Design review of a minibinder against the Act minimal PKS acyl carrier protein

The starting design was a minibinder of 89 residues: SRRRMIRRVLVLLGHEAKFAFKLGIKEVEELRRLIEEFKKEATKEIGEKLIEVINKIMEKINKSDKLSQIEKDMLQDGADYIINANRSL

Its target was the Act minimal PKS acyl carrier protein from Actinomadura: MAQERPITLTDLVLVLRDCAGEDEGVDLAGDIADRAFTDLGYDSVAMMEVSARMVERFGLELDEDRLFTLGTPAEMLRCLNQAAAGDGEARR

All structures and outcomes here came from computation, and none was measured by experiment.

The binder met the target with helices 1 and 4. In the middle, its Leu12, His15, Met74 and Tyr81 covered a hydrophobic patch formed by the target's Val45, Met48 and Phe68. Acidic groups flanked this patch. Binder Arg7 and Arg8 faced target Asp18 and Glu49, while farther along helix 1, Lys18 and Lys22 faced target Asp63, Glu64 and Asp65. This design served as the first lead.

1. Changing phenylalanine 19 to methionine gave a mutant predicted to bind about as well as the current lead. The ring, on helix 1, had rested against target Asp65, which methionine only grazed, and binder Met74 lost contact with target Met48. The ring therefore seemed dispensable, but with nothing gained, Phe19 stayed.

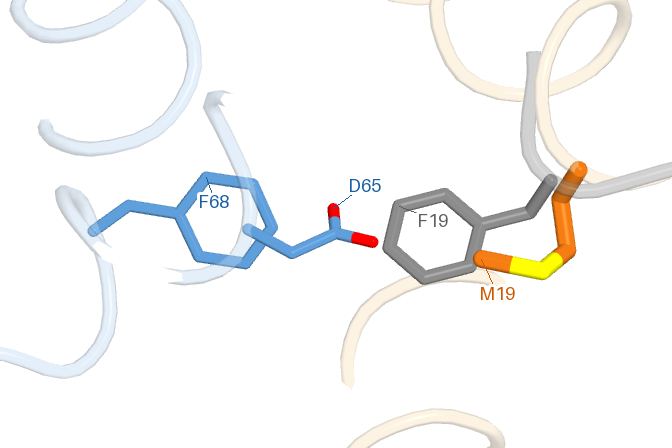
Phenylalanine 19 to methionine near target Asp65 and Phe68, with the old side chain gray, the new one orange and target residues blue. The close-ups each come from a single predicted structure, whose polar contacts are dashed; the text counts only contacts that most of the models share.

2. Phenylalanine 19 to histidine, with glycine 78 to isoleucine, left the predicted hold on the target far looser. Phe19 had lain against target Asp65, and Gly78 on helix 4 had just reached target Val45 and Met48. The mutant could not be placed reliably, so crowding by the branched isoleucine was only a possible cause. Neither change was kept.

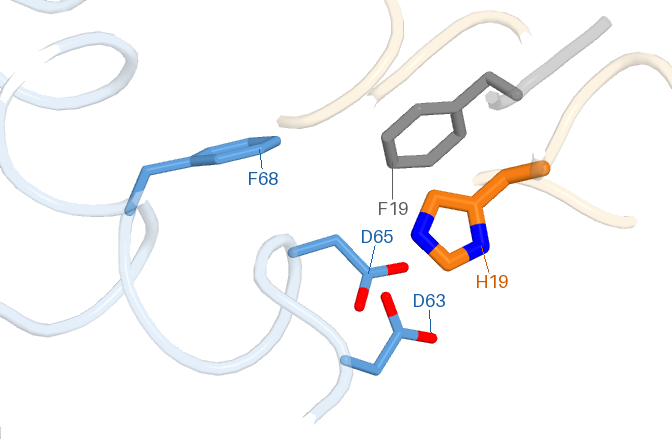
Phenylalanine 19 to histidine, overlaid on the earlier pose beside target Asp63, Asp65 and Phe68.

3. With arginine 8 to lysine and phenylalanine 19 to arginine, predicted binding weakened sharply, and the pair was dropped. Arg8 had bridged to target Glu49, hydrogen bonded to the Cys19 backbone and lain along Val45 and Ala46. No dependable pose emerged. Lysine kept the charge but perhaps lacked the reach and bonding geometry, although replacing the ring beside target Asp65 could also have contributed.

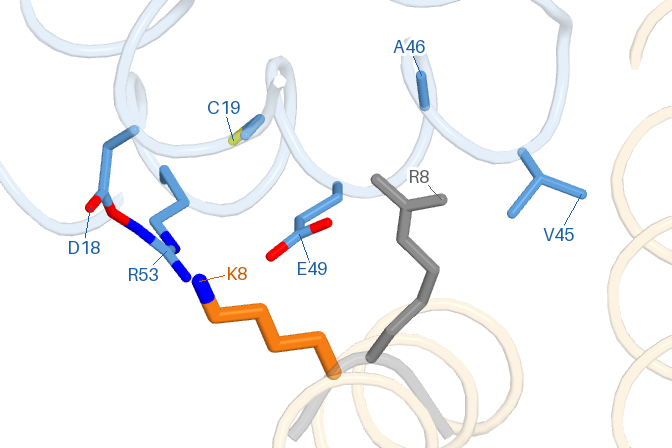
Arginine 8 to lysine, overlaid on the earlier pose near target Cys19, Val45, Ala46 and Glu49.

4. The computed affinity of the tyrosine 81 to methionine mutant sank far below that of the current lead. Tyr81, on helix 4, had covered target Val45, and without it the binder's position became uncertain. A flexible chain apparently could not stand in for a broad, rigid ring, so tyrosine remained.

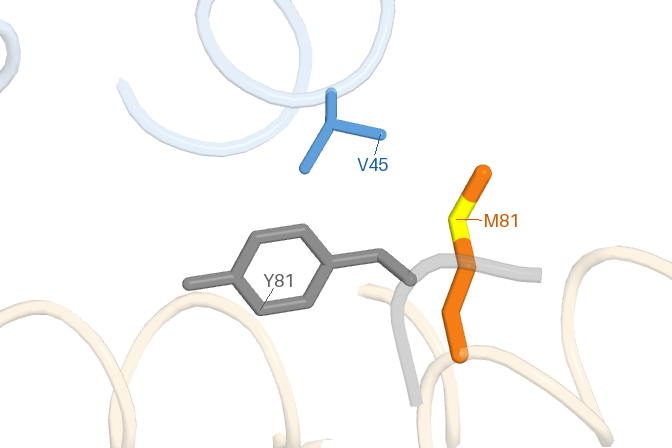
Tyrosine 81 to methionine beside target Val45.

5. Once the binder acquired arginine 8 to tyrosine and phenylalanine 19 to tyrosine, the complex was expected to be much less stable. Its geometry was unresolved, but a neutral ring at position 8 could not have kept the salt bridge to target Glu49. Any effect of the added hydroxyl near target Asp65 could not be separated out. Both changes were discarded.

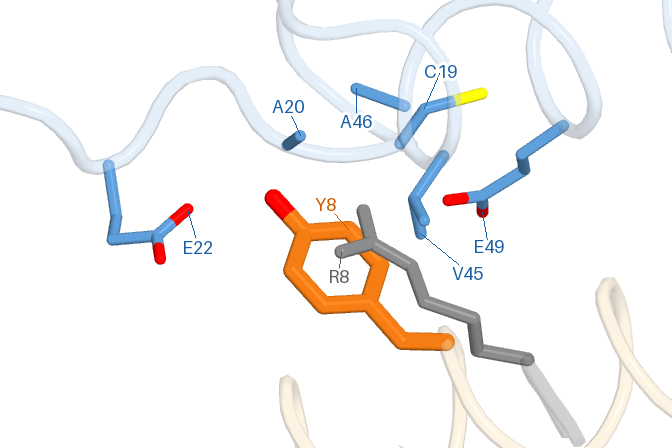
Arginine 8 to tyrosine with target Cys19, Val45, Ala46 and Glu49.

6. Against the current lead, the mutant with arginine 4 to tyrosine and lysine 22 to asparagine was predicted to bind far more weakly. On helix 1, Arg4 had only brushed target Ala20 and Gly21, whereas Lys22 had paired with target Asp63 and Asp65. Removing positive charge opposite an acidic surface was a plausible cause, though there was no trustworthy pose to check. The lead stood.

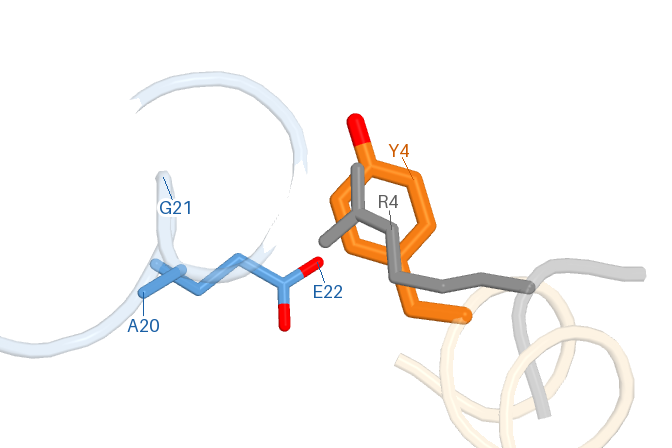
Arginine 4 to tyrosine near target Ala20, Gly21 and Glu22.

7. Methionine 74 to histidine, with aspartate 77 to tryptophan, greatly loosened the modelled hold and was set aside. Met74 had nestled against target Met48 and Phe68, and Asp77 had hydrogen bonded to target Ser44. The new contacts could not be established. A polar ring on the hydrophobic patch or the bulk of tryptophan may have unseated helix 4.

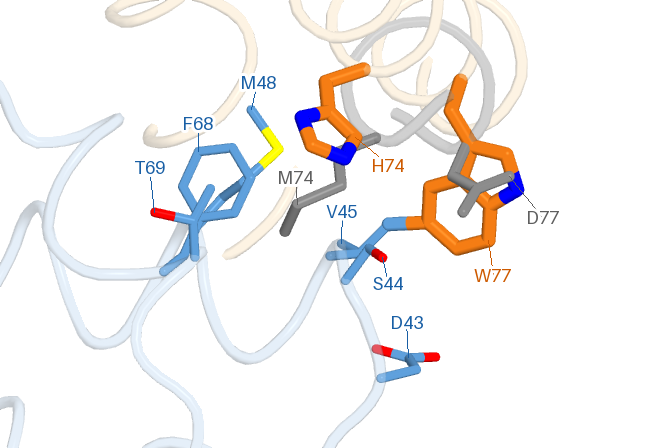
Methionine 74 to histidine and aspartate 77 to tryptophan, with target Ser44, Val45, Met48 and Phe68.

8. With phenylalanine 19 to tyrosine and aspartate 77 to threonine, predicted binding weakened. Tyr19 merely skimmed target Asp63, Glu64 and Asp65, and Thr77 exchanged the hydrogen bond to target Ser44 for faint contact with Val45 and Met48. Binder Arg4 settled against target Ala20, but Arg7 lost target Asp18 and Leu12 lost target Val45. This suggested a shift in the binder's seating, and the pair was not kept.

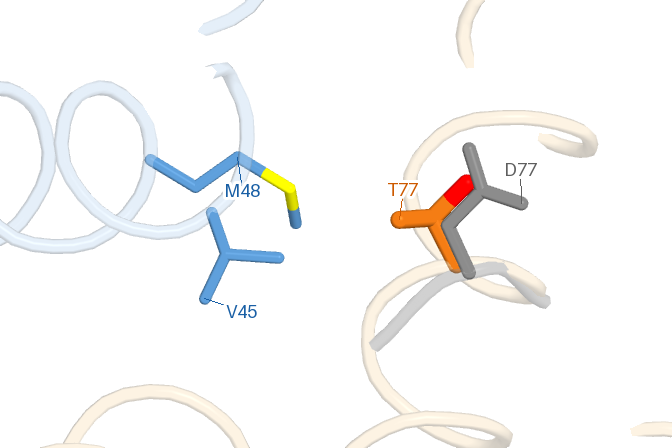
Aspartate 77 to threonine near target Val45 and Met48, with the old binder overlaid on the new pose.

9. Computed affinity fell below the current lead's with histidine 15 to phenylalanine and tyrosine 81 to isoleucine. His15, on helix 1, had sat against target Met48, Glu64 and Phe68, and Tyr81 against target Val45. With no reliable pose, this mutant alone could not show which change was responsible, and it went no further.

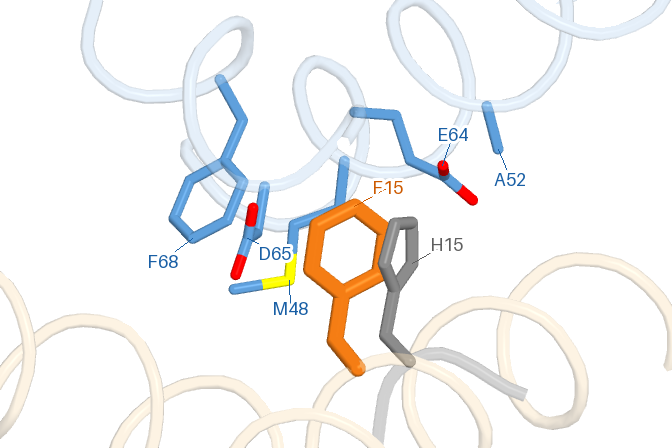
Histidine 15 to phenylalanine with target Met48, Ala52, Glu64, Asp65 and Phe68.

10. Given leucine 12 to aspartate and glutamate 71 to aspartate, the complex was predicted to be far less stable, and the lead stood. Leu12 had covered target Val45 and Met48, where burying a carboxylate would probably be costly. The change at position 71 on helix 4 retained a negative charge that had lain near target Asp65. The mutant's placement remained uncertain.

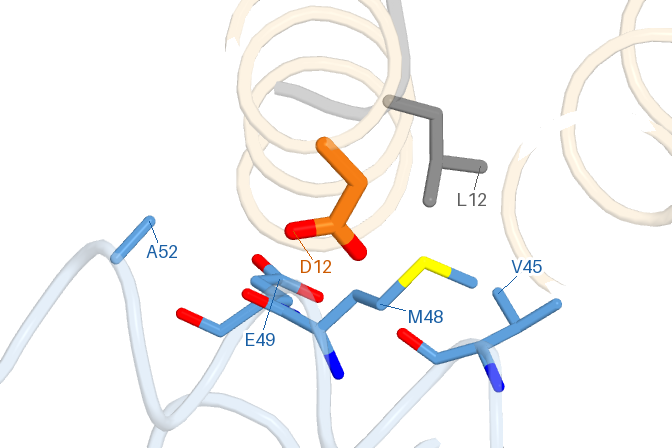
Leucine 12 to aspartate, overlaid on the earlier pose beside target Val45, Met48, Glu49 and Ala52.

11. Histidine 15 to phenylalanine alone gave a mutant predicted to bind far more tightly than the current lead. The new ring kept the contacts with target Met48, Glu64 and Phe68 and also reached Ala52. A larger, nonpolar ring apparently suited this mostly hydrophobic site, which pointed to isoleucine 81 as the liability in mutant 9. This design became the lead.

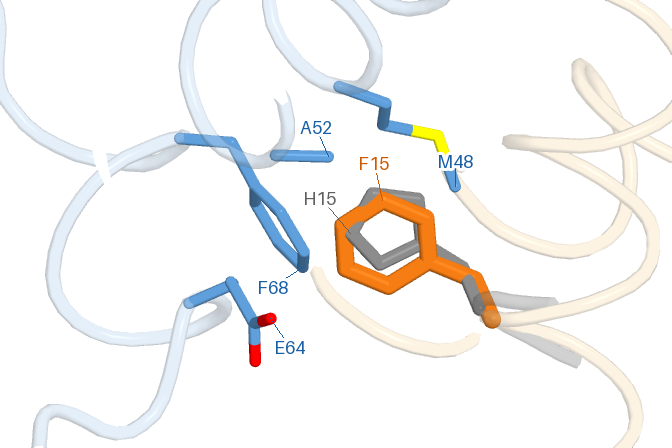
Histidine 15 to phenylalanine among target Met48, Ala52, Glu64 and Phe68.

12. Lysine 22 to arginine, with glycine 78 to alanine, tightened the predicted hold. Arg22 preserved the salt bridges to target Asp63 and Asp65. Where Gly78 had scarcely met target Val45, alanine set its methyl group against target Met48, and it may also have steadied helix 4. The credit could not be divided, and both changes joined Phe15 in the lead.

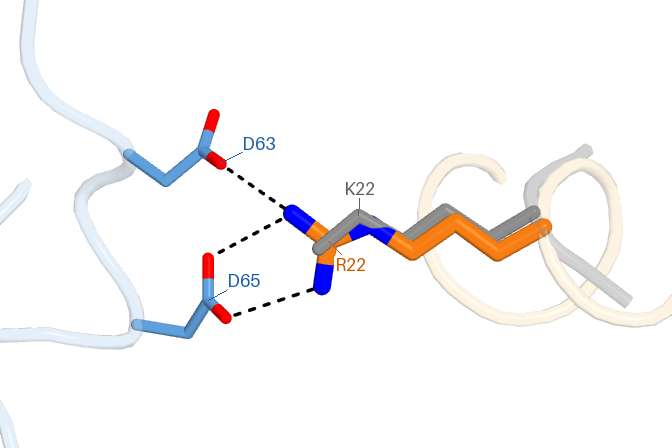
Lysine 22 to arginine beside target Asp63 and Asp65.

13. With arginine 22 to methionine and alanine 78 to glutamate, computed binding weakened greatly. The first change removed the charge that had paired with target Asp63 and Asp65, and the second put an acid where a methyl group had met target Met48. Either might have explained the lack of a credible pose, and neither was retained.

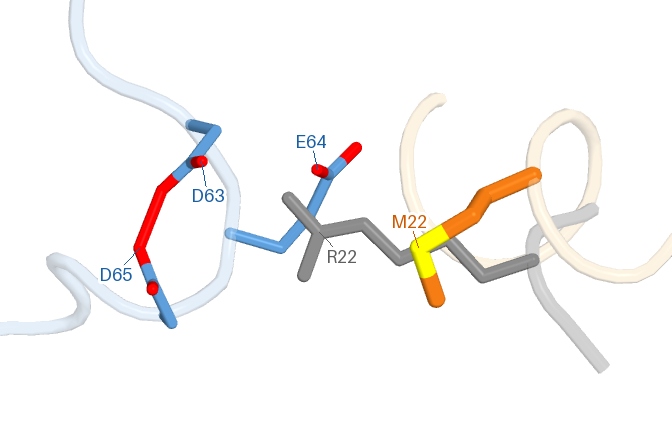
Arginine 22 to methionine near target Asp63, Glu64 and Asp65.

14. Predicted affinity dropped far below the current lead's for arginine 7 to glutamate with arginine 22 to tryptophan. Arg7 had bridged to target Asp18 and Glu49, despite lying near target Arg53. Reversing its charge probably cost more than any attraction to Arg53 returned, while tryptophan could not form salt bridges with target Asp63 and Asp65. The pose was doubtful, and both arginines stayed.

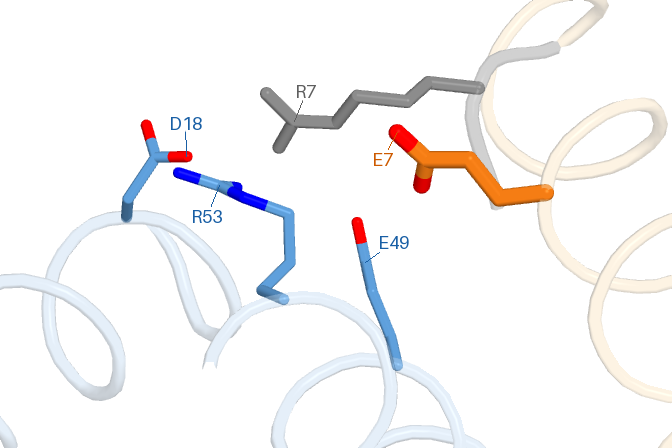
Arginine 7 to glutamate, overlaid on the earlier pose with target Asp18, Glu49 and Arg53.

15. When the binder took on arginine 8 to glutamine and phenylalanine 19 to arginine, the modelled complex became much less stable. Glutamine lacked the charge that had engaged target Glu49, and arginine replaced a ring that in this lead touched target Asp65 and Phe68. No clear arrangement emerged to distinguish these losses, and the pair was dropped.

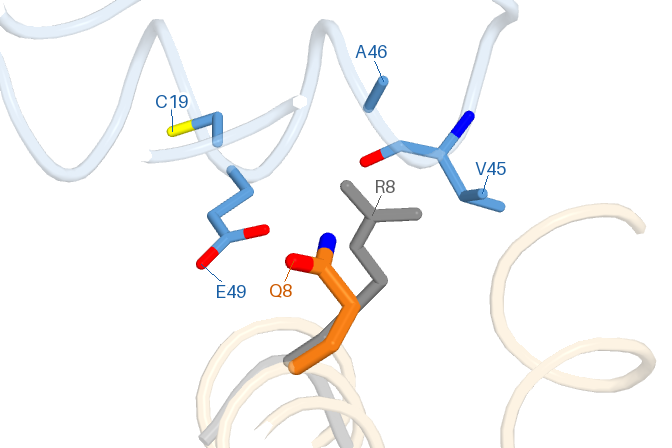
Arginine 8 to glutamine, overlaid on the earlier pose near target Cys19, Val45, Ala46 and Glu49.

16. The mutant with valine 11 to serine and aspartate 77 to asparagine was predicted to bind more weakly than the current lead, and was not kept. Ser11 on helix 1 still lay against target Glu49, Asn77 still hydrogen bonded to target Ser44, and binder Arg8 gained packing against Glu49. The contacts did not explain the decline.

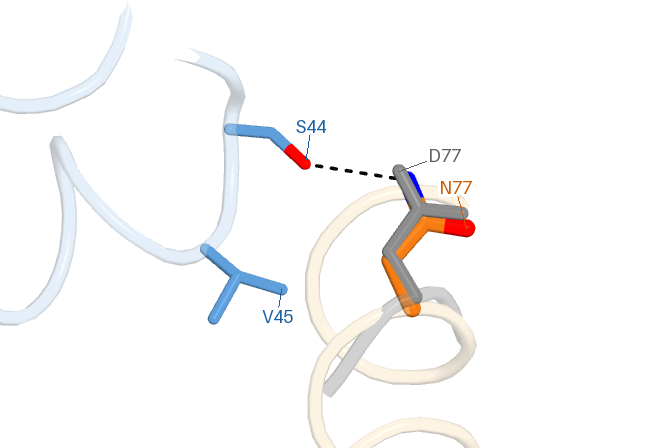
Aspartate 77 to asparagine beside target Ser44 and Val45.

17. Changing leucine 12 to phenylalanine made the predicted hold far looser. Both side chains touched target Val45 and Met48, so the contacts alone gave no reason. The larger, flatter ring may have fitted poorly in a space that suited leucine, which remained in the lead.

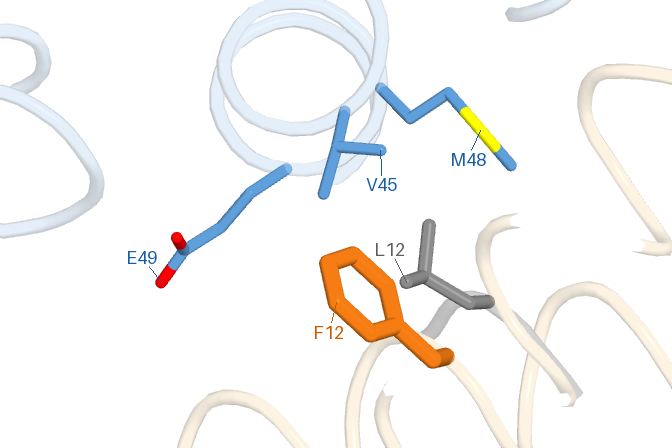
Leucine 12 to phenylalanine with target Val45, Met48 and Glu49.

18. With lysine 18 to asparagine and phenylalanine 19 to tyrosine, modelled binding weakened. Lys18 had formed salt bridges with target Asp63, Glu64 and Asp65, whereas asparagine found no lasting partner. Tyr19 leaned on target Asp65 and hydrogen bonded to it but gave up Phe68, and binder Phe15 lost target Ala52. The new bond apparently did not repay these losses, and the lead stood.

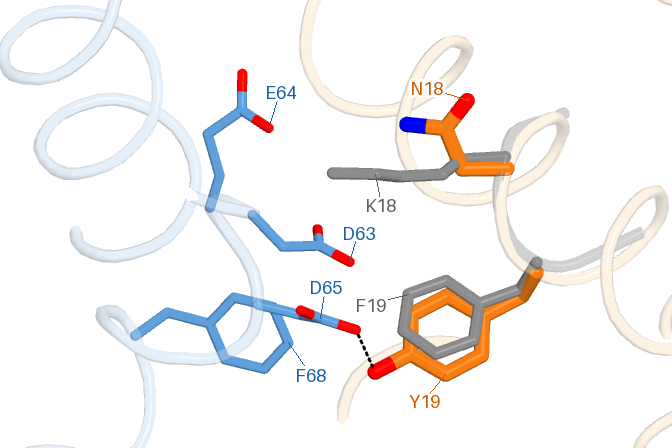
Lysine 18 to asparagine and phenylalanine 19 to tyrosine, with target Asp63, Glu64, Asp65 and Phe68.

19. Computed affinity rose above the current lead's with methionine 74 to phenylalanine and tyrosine 81 to phenylalanine. Phe74 kept methionine's contacts with target Ser44, Met48 and Phe68 and added Thr69, while binder Asp77 gained packing against Ser44. Phe81 still covered target Val45 without the hydroxyl. Broader coverage by Phe74 plausibly helped, though neither change was tested alone. Both were carried forward.

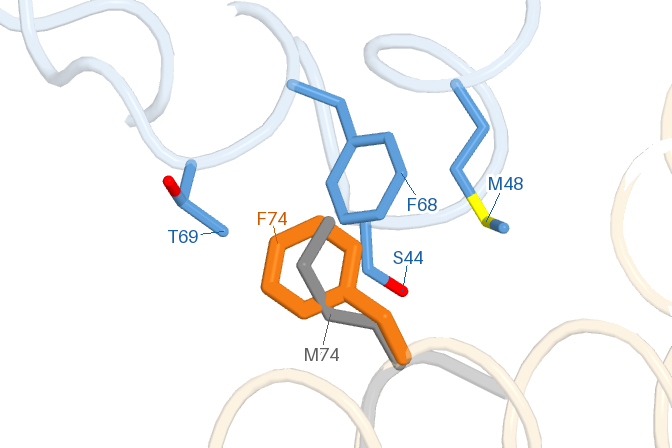
Methionine 74 to phenylalanine among target Ser44, Met48, Phe68 and Thr69.

Mutant 19 was the best design overall, with a confidently modelled interface and far stronger predicted binding than the start. It had acquired Phe15, Arg22, Phe74, Ala78 and Phe81, giving this sequence: SRRRMIRRVLVLLGFEAKFAFRLGIKEVEELRRLIEEFKKEATKEIGEKLIEVINKIMEKINKSDKLSQIEKDFLQDAADFIINANRSL

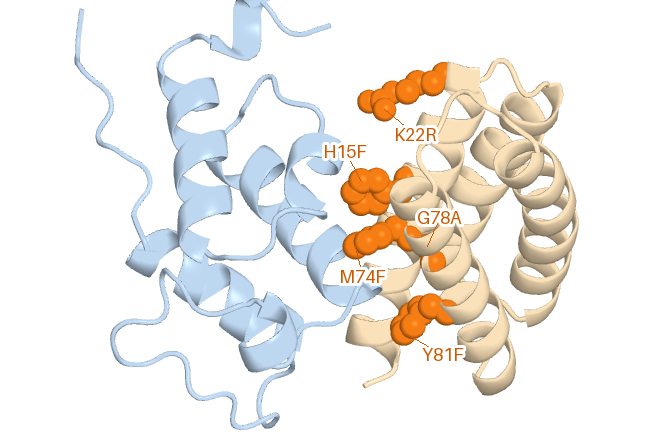
The final complex, with the target pale blue, the binder pale orange and the side chains that differ from the start as orange spheres.

The predictions favored a closely fitted hydrophobic center over target Val45, Met48, Ala52 and Phe68. Phenylalanine at binder position 15 had the clearest support, having brought a large gain by itself. Position 12 did best with leucine, and position 81 with an aromatic ring. Phenylalanine at 74 and a small alanine at 78 were also favored, though each arrived with another change.

Around that center, the predictions favored positive side chains: binder Arg7 and Arg8 toward target Asp18 and Glu49, and binder Lys18 and Arg22 toward target Asp63, Glu64 and Asp65. Val11 and Asp77 were also best left in the binder, although the evidence for all these positions came from paired changes. Position 19 tolerated methionine without benefit. On the computed evidence, the changes to avoid were removing or reversing the flanking positive charges, putting acids at 12 or 78, enlarging Leu12 to phenylalanine, and giving up the ring at 81.